The site on this family M24 metallopeptidase from Alphaproteobacteria poses a mixed chemical problem. It offers exposed strand backbone that needs hydrogen-bond partners, hydrophobic side chains that need covering, and scattered charges that are costly to bury unpaired. A 64-residue minibinder has to accommodate all of these while keeping its own fold. Every structure here is a model, and every verdict on binding is a prediction from a computed interface, not a measurement.

Target sequence: MTEARPGFGAGEYARRWEALQARMAAAKQDALYAATDHALTELRPGMTAQGAHRLLTDSLRTHGATPCGGRLGHGLGVTLTEWPSCTNRDTTVLRENMVLTLEPGVEIAPGKIMVHEENIVLRADGPELLSPRAPCDLPEIEI

Starting binder: MKIRVRLNPTEKRNFKERGITPVLIEYEPISPDRVALRLRLHDKRRKRTVNVILYIPREDVEIV

Computed backbone of the complex, before any changes:
Amino acid sequence: MTEARPGFGAGEYARRWEALQARMAAAKQDALYAATDHALTELRPGMTAQGAHRLLTDSLRTHGATPCGGRLGHGLGVTLTEWPSCTNRDTTVLRENMVLTLEPGVEIAPGKIMVHEENIVLRADGPELLSPRAPCDLPEIEI
Amino acid sequence: MKIRVRLNPTEKRNFKERGITPVLIEYEPISPDRVALRLRLHDKRRKRTVNVILYIPREDVEIV
């Protein structure tokens, strides 16, 4: 049992609680970056969709985050949208030049789920990112 | 379209402390009580731009 620090008033306890929660949310966001980076490094043709799912979930758990959602990626096709499905059950073998979405997700706060999404082309030696343009002049949302 | 997302103070602090500038790409109602926000986040600390989907209660979003 950790003792409270001397001199804390009620407002300071609330501020410290909020700061702790902010650090926990930041760690979950860092875990999403790490899981995506792990998959971008390790994914190869010949792995299955469930193998891709495992790469993402293992990385999230290693970084102290619980995966949210059963599908953490899927294929993108002109006529076959969202197949194959990166779940713990889809044994579809991923082939060279498939276009895929990697979308690991975690619950960052009660009722709020954040998903990091990266679109790739699966090349012989690993994923090639479909790079977005640098969008530094786009409008902001109000938060 | 302009939207306002109701974040608690801890979520706002996380965005500010990381220098994250969100840009709204798409608002998608997925059910009567939930929405998906497609965002592009510029994370200045990591020097990365990432595509993000934020699934939140509809009550936490206000269309301005």

Each variant is built on, and compared with, the best design so far, which I call the template. All swaps are in the binder.

## Variant 1: I3L

Ile3, in the binder's first strand, rests against target Ile141 and forms a backbone hydrogen bond with target Glu142. I3L comes out behind in the prediction, and the complex cannot be modeled reliably. Leucine is just as hydrophobic, but it lacks the beta branching that suits a strand, which may be the cost.

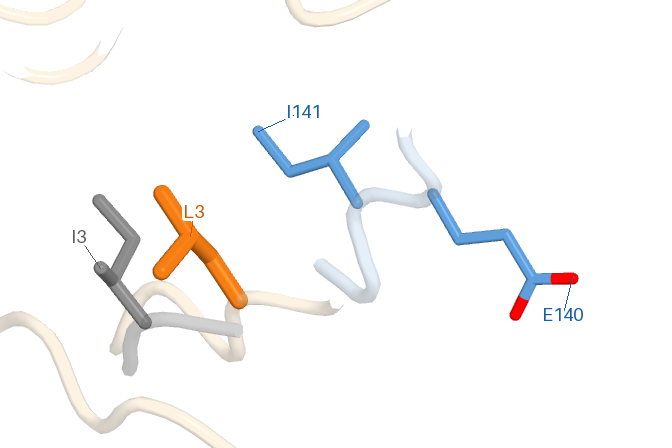
I3L near target Glu140 and Ile141, with the old side chain gray, the new one orange and target residues blue. Dashes in these pictures mark polar contacts in a single prediction; the text follows the consensus of the predictions, so the two can differ.

## Variant 2: E11Q and V50Q

Glu11, in the binder's helix, touches target Lys112 and forms a salt bridge with it. Val50, in the fourth strand, sits against target Tyr33 and His116. The calculation disfavors the pair and yields no dependable binding geometry. Removing a charge or putting a polar amide between those rings could each be responsible.

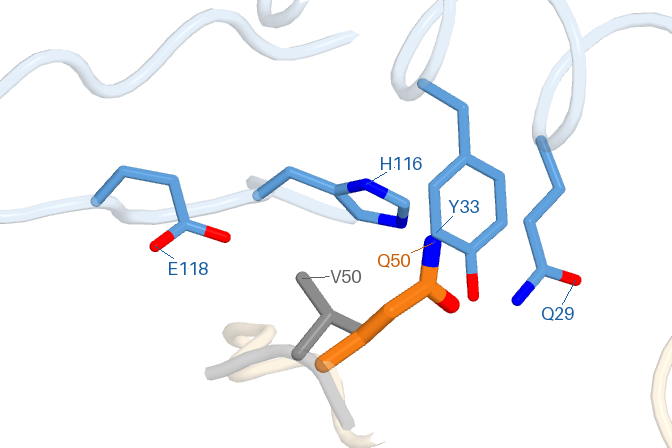
V50Q laid onto the template's pose, with target Gln29, Tyr33, His116 and Glu118.

## Variant 3: I53E and I56L

Both positions are in the fourth strand, where Ile53 pairs its backbone with target Val115 and Ile56 contacts target Lys112. Predicted affinity decreases, and the binder's placement becomes uncertain. Glutamate and leucine both favor strands less than isoleucine does, so either may weaken this edge. Glu53 would also bring negative charge near target Glu103 and Glu117.

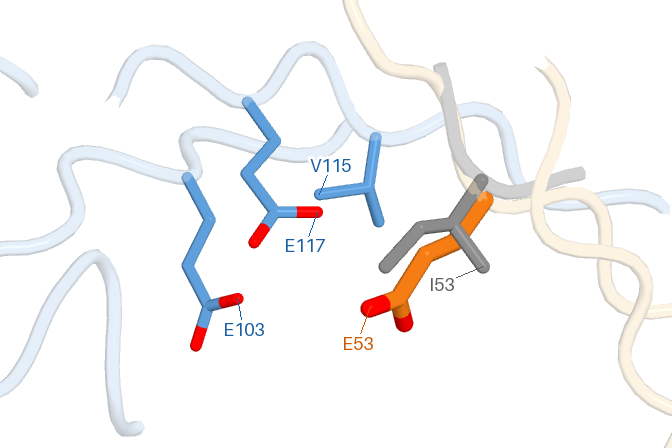
I53E with target Glu103, Val115 and Glu117.

## Variant 4: R18W and L54M

From the helix, Arg18 hydrogen-bonds to the backbone of target Ala26 and forms a salt bridge with target Asp30. Leu54, in the fourth strand, lies against target Met114. This combination is predicted to be damaging, with no trustworthy pose. Tryptophan cannot replace the charge pair and methionine is more flexible than leucine, but their effects cannot be separated.

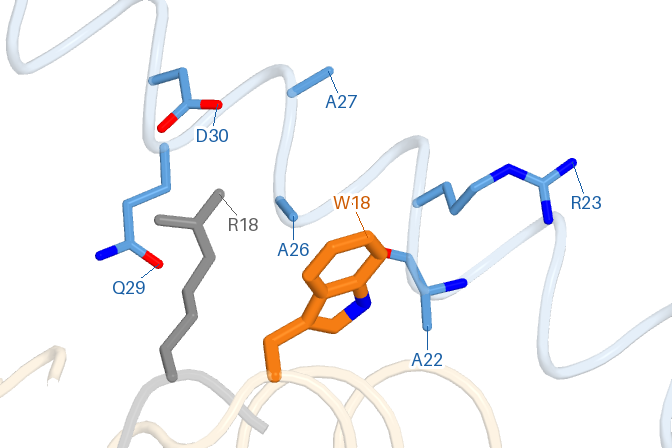
R18W among target Ala22, Arg23, Ala26, Ala27, Gln29 and Asp30.

## Variant 5: E11S and V50R

These swaps revisit Glu11, the partner of target Lys112, and Val50, which meets target Tyr33 and His116. The variant falls far behind in the prediction and has no reliable docking arrangement. As in variant 2, a negative charge disappears while a compact hydrophobe becomes longer and polar. Crowding at position 50 is a plausible cause, though neither position is tested alone.

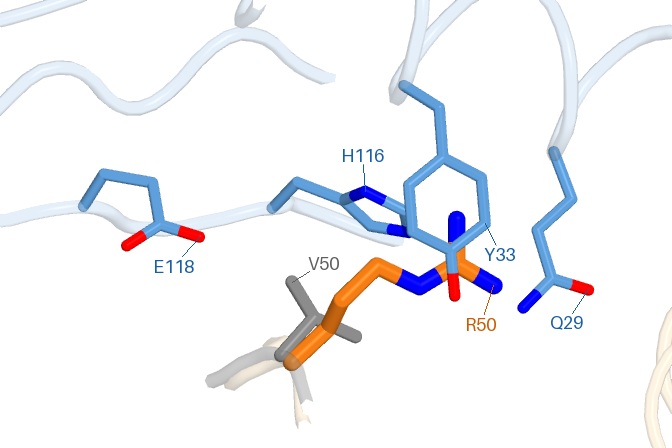
V50R overlaid on the template's pose, beside target Gln29, Tyr33, His116 and Glu118.

## Variant 6: N8E

Asn8 sits in the loop before the binder's helix and only grazes target Lys112. With N8E, predicted affinity increases sharply, and this variant becomes the template.

Glu8 lies against target Ala109 and forms a salt bridge with Lys112. Binder Glu11 leaves that lysine and contacts target Ile108, while binder Asp60 adds close contact with the lysine to its existing salt bridge. The likely explanation is that glutamate has the reach and charge to serve Lys112 from the loop, freeing Glu11 to settle elsewhere.

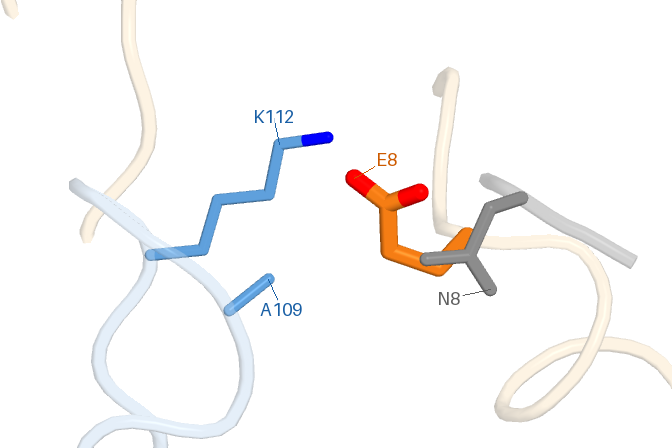
N8E with target Ala109 and Lys112.

## Variant 7: N14F

In the new template, helix residue Asn14 touches target Ala25 and Ala26 and hydrogen-bonds to target Gln29. The calculation strongly disfavors N14F.

Phe14 contacts Gln29 and target Tyr33, but its ring cannot make the hydrogen bond. Binder Glu8 loses both Ala109 and Lys112, and Glu11 returns to the lysine. The bulky ring seems to disturb the helix's seating enough to undo the arrangement gained with N8E.

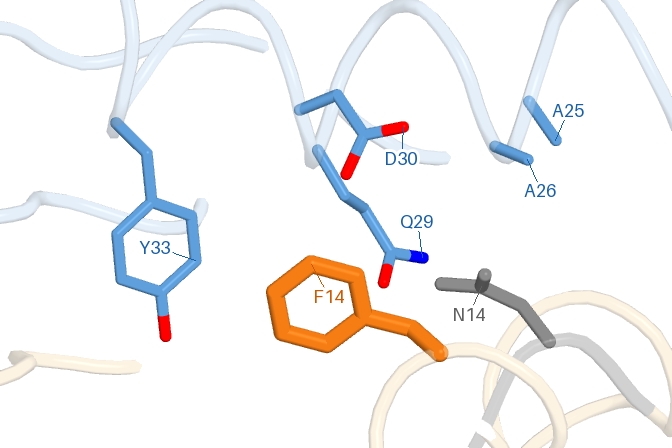
N14F with target Ala25, Ala26, Gln29, Asp30 and Tyr33.

## Variant 8: E8D and N14F

Here the acid that meets target Ala109 and Lys112 is shortened, and phenylalanine again replaces the asparagine bonded to target Gln29. The result is far behind the template in the prediction.

Asp8 keeps the salt bridge but no longer reaches Ala109. Phe14 touches target Gln29, Tyr33 and Met114, while binder Phe15 loses Met114. N14F alone already causes a large predicted loss, so this says little about aspartate except that it does not rescue the design.

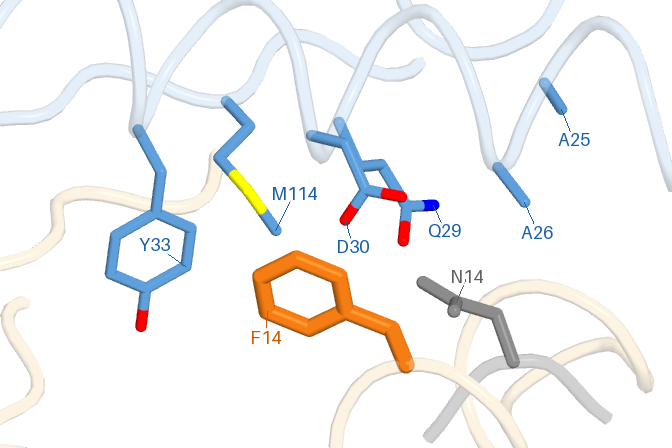
N14F with target Ala25, Ala26, Gln29, Asp30, Tyr33 and Met114.

## Variant 9: R13Y and D43G

Helix residue Arg13 leans on target Ala22. Asp43, in the third strand, touches and hydrogen-bonds to target Tyr33. Predicted affinity drops steeply.

Tyr13 reaches both Ala22 and target Ala26, but Gly43 has no lasting contact with the target. Binder Glu8 again surrenders Lys112 to Glu11. The lost hydrogen bond, a looser strand or a displaced helix could each contribute.

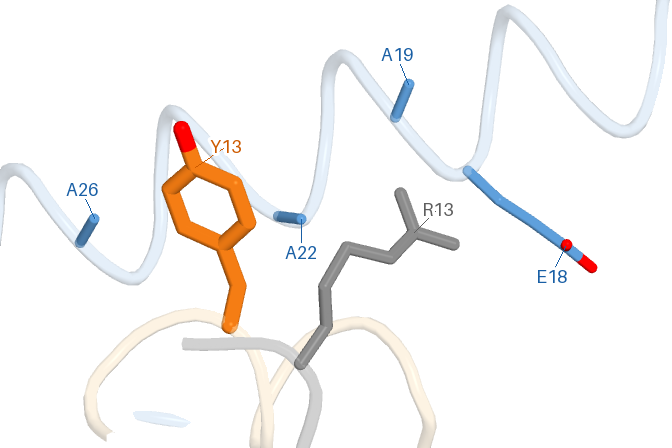
R13Y with target Glu18, Ala19, Ala22 and Ala26.

## Variant 10: V5I and R38P

Val5, in the first strand, contacts target Ile141 and pairs its backbone with target Glu142. Arg38, in the third strand, forms a salt bridge with target Glu117. The pair is predicted to be severely damaging, and no credible pose emerges. Proline is the likelier culprit, since it lacks a backbone NH and fits poorly within a sheet, but V5I cannot be cleared.

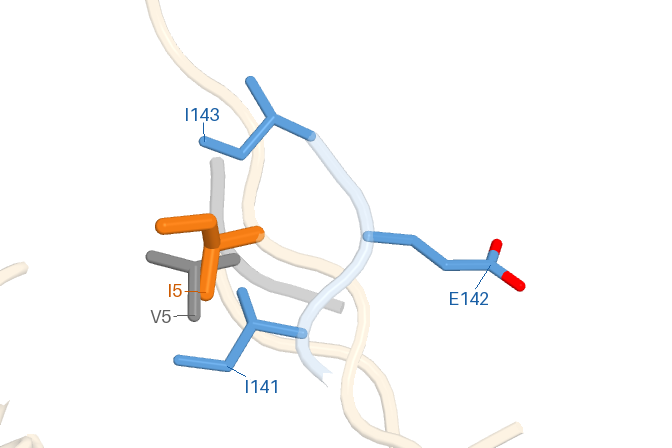
V5I with target Ile141, Glu142 and Ile143.

## Variant 11: L7F and R34N

Loop residue Leu7 rests on target Ile143, and Arg34 reaches from the third strand to hydrogen-bond with the backbone of target Gly111. The prediction puts this variant far behind.

Phe7 still meets Ile143, but Asn34 makes no persistent target contact. Binder Glu8, Glu11 and Phe15 lose target Ala109, Ile108 and Met114, respectively. Asparagine is probably too short to replace arginine, and the larger ring may also push the loop out of place.

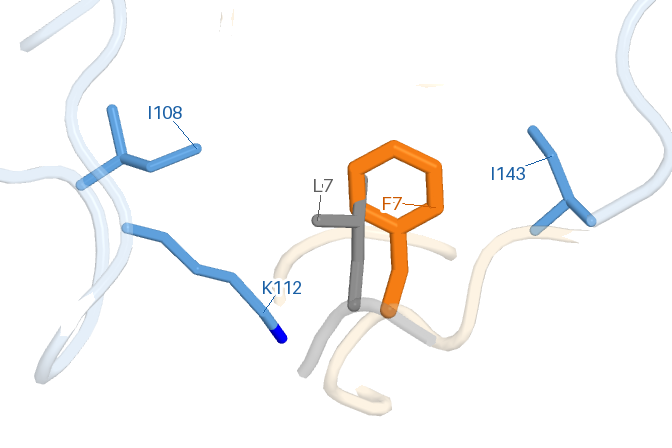
L7F with target Ile108, Lys112 and Ile143.

## Variant 12: L24N and D60P

Leu24, in the second strand, only brushes target Pro139 and Ile141. Loop residue Asp60 lies against target Lys112 and pairs with its charge. The calculation disfavors these swaps heavily and leaves the binding mode unresolved. Proline removes that charge pair and constrains the loop, while asparagine may deprive the binder's own fold of a useful hydrophobe.

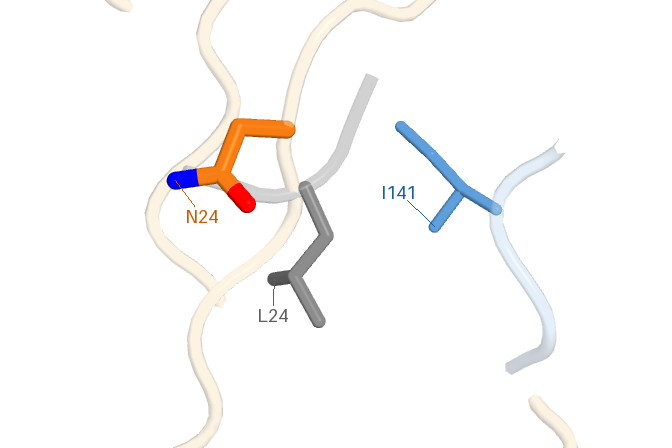
L24N beside target Ile141.

## Variant 13: I3L

I3L is now tried with Glu8 present. Ile3 still contacts target Ile141 and pairs with the backbone of target Glu142. Predicted affinity decreases here too.

This time the pose is interpretable. Leu3 makes backbone hydrogen bonds with target Glu140 and Glu142, but loses the side-chain contact with Ile141. Together with variant 1, this suggests that isoleucine's shape matters and that extra backbone pairing does not compensate.

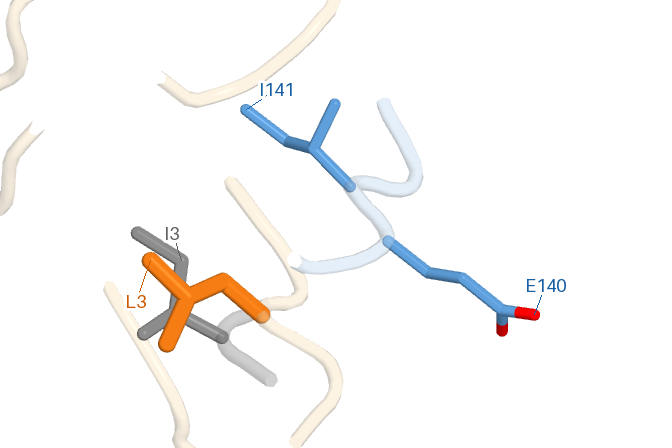
I3L with target Glu140 and Ile141.

## Variant 14: R46H

Arg46, in the loop between the third and fourth strands, forms a salt bridge with target Asp30 and touches target Tyr33. R46H is predicted to be tolerated, with essentially no change, so the template keeps arginine.

His46 retains Tyr33 but loses the salt bridge, while binder Arg18 gains a hydrogen bond to the backbone of target Ala26. The charge pair may be worth little, or the new bond may offset its loss.

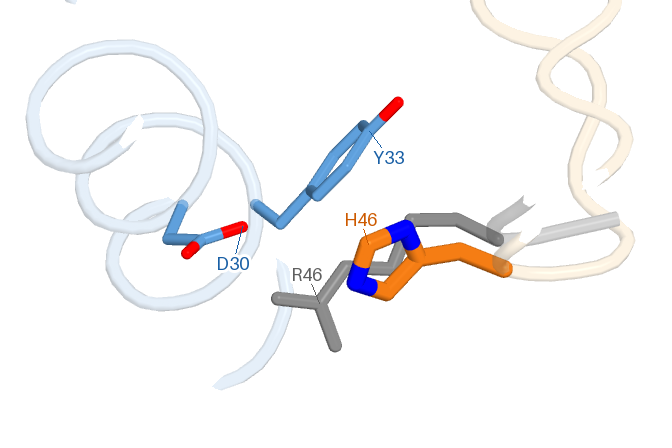
R46H with target Asp30 and Tyr33.

## Variant 15: R13S

This swap trims the helix arginine that leans on target Ala22. It comes out far behind in the prediction.

Ser13 hardly reaches Ala22, and binder Glu8, Phe15 and Asp60 lose close contact with target Ala109, Met114 and Lys112, respectively. One small local contact does not readily explain such widespread changes. Arginine may help stabilize or position the helix in a way that serine does not.

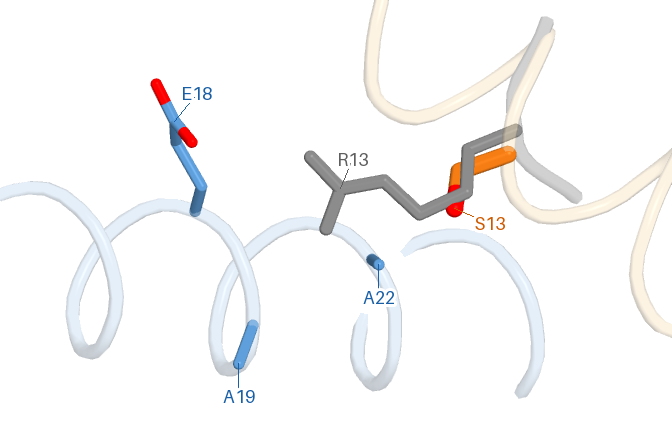
R13S with target Glu18, Ala19 and Ala22.

## Variant 16: R38I

The third-strand arginine paired with target Glu117 is now replaced on its own. Predicted affinity stays about level, and the template is unchanged.

Ile38 has no steady contact with the target, so the salt bridge appears dispensable when a strand-friendly residue takes over. That suggests variant 10 suffers from something beyond the missing charge.

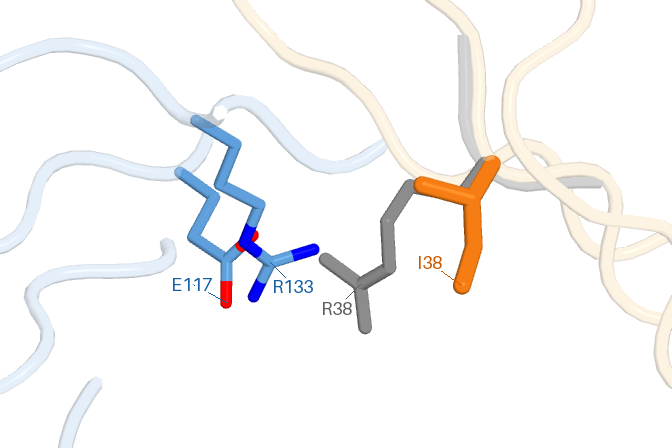
R38I with target Glu117 and Arg133.

## Variant 17: N14Q and R38E

Asn14 fits against target Ala25 and Ala26 and bonds to Gln29, while Arg38 pairs with target Glu117. Swapping both is predicted to be very damaging, and the modeled placement is unreliable. Glutamine may be too long for the asparagine's niche. Glu38 could also repel Glu117, a harsher change than simply removing the charge.

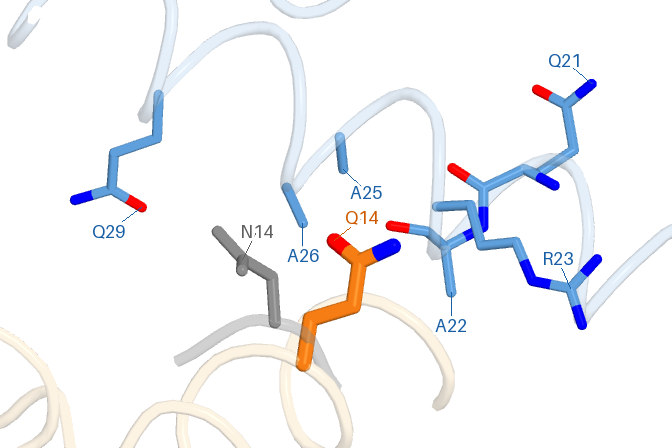
N14Q laid onto the template's pose, with target Gln21, Ala22, Arg23, Ala25, Ala26 and Gln29.

## Variant 18: R40G and N51W

Arg40, in the third strand, skims the target loop from Pro132 to Pro135. Asn51, in the fourth, pairs its backbone with target Glu117. The calculation favors this variant, and both swaps enter the template.

Trp51 keeps the backbone pairing, lies against target Pro132 and Ala134, and hydrogen-bonds to the backbone of Pro132. Gly40 makes no lasting contact. The pose also shifts: binder Glu11 moves to target Ala27 and Lys28, while binder Thr10 and Arg13 leave target Gln21 and Ala22. Tryptophan suits this loop because it combines a broad nonpolar face with a hydrogen-bond donor. Glycine may make room for it, but neither swap can be credited alone.

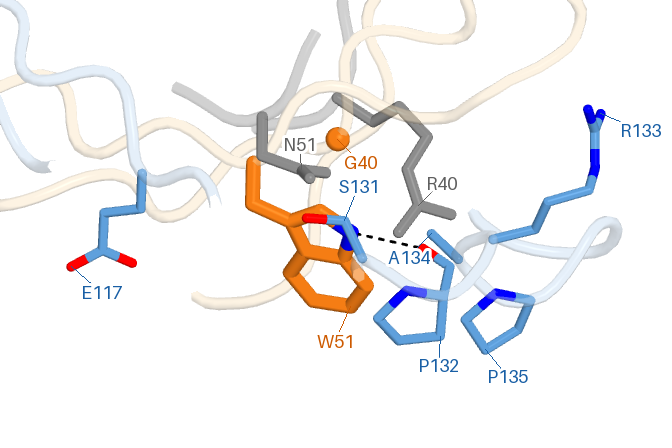
N51W and R40G with target Glu117, Ser131, Pro132, Arg133, Ala134 and Pro135.

## The overall best design

Variant 18 is the best design, carrying N8E, R40G and N51W. It comes out far ahead of the starting binder in the prediction, and its interface is modeled with confidence.

Final binder: MKIRVRLEPTEKRNFKERGITPVLIEYEPISPDRVALRLGLHDKRRKRTVWVILYIPREDVEIV

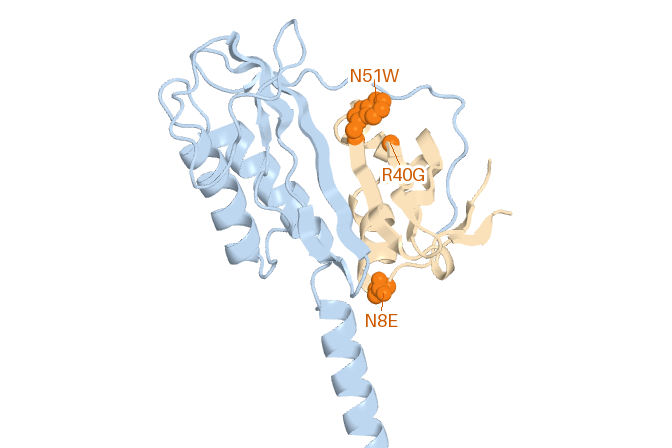
The final complex, with the target pale blue, the binder pale orange and the side chains that differ from the start as orange spheres.

## What this target wants

The predictions favor a binder that pairs its backbone with two stretches of the target. Binder Trp51, Ile53 and Tyr55 run along target Glu117, Val115 and Ile113, with binder Val50, Val52 and Leu54 covering the nearby Tyr33, Met114 and His116. Binder Ile3, Val5, Pro22 and Leu24 hold the target's tail from Pro139 to Glu142. Hydrophobic side chains suit both stretches, and isoleucine is preferred over leucine at position 3.

Around target Lys112, the calculation favors acidic partners. Glutamate at binder position 8 is the clearest isolated gain, working alongside Asp60. At the target's Pro132 to Ala134 loop, it favors tryptophan at position 51 together with glycine at 40. In the binder's helix, it prefers the compact, polar Asn14 to phenylalanine and Arg13 to serine, although their contacts change in the final pose.

Salt bridges are not equally valuable in these models, since those from binder Arg38 and Arg46 can each be given up with little predicted change. The clearest things to avoid are a bulky ring at position 14 and serine at 13. On the weaker evidence of paired swaps, the predictions also discourage long polar residues at 50, acids at 38 or 53, proline at 38 or 60, and removing the polar contacts of Arg18, Arg34 or Asp43.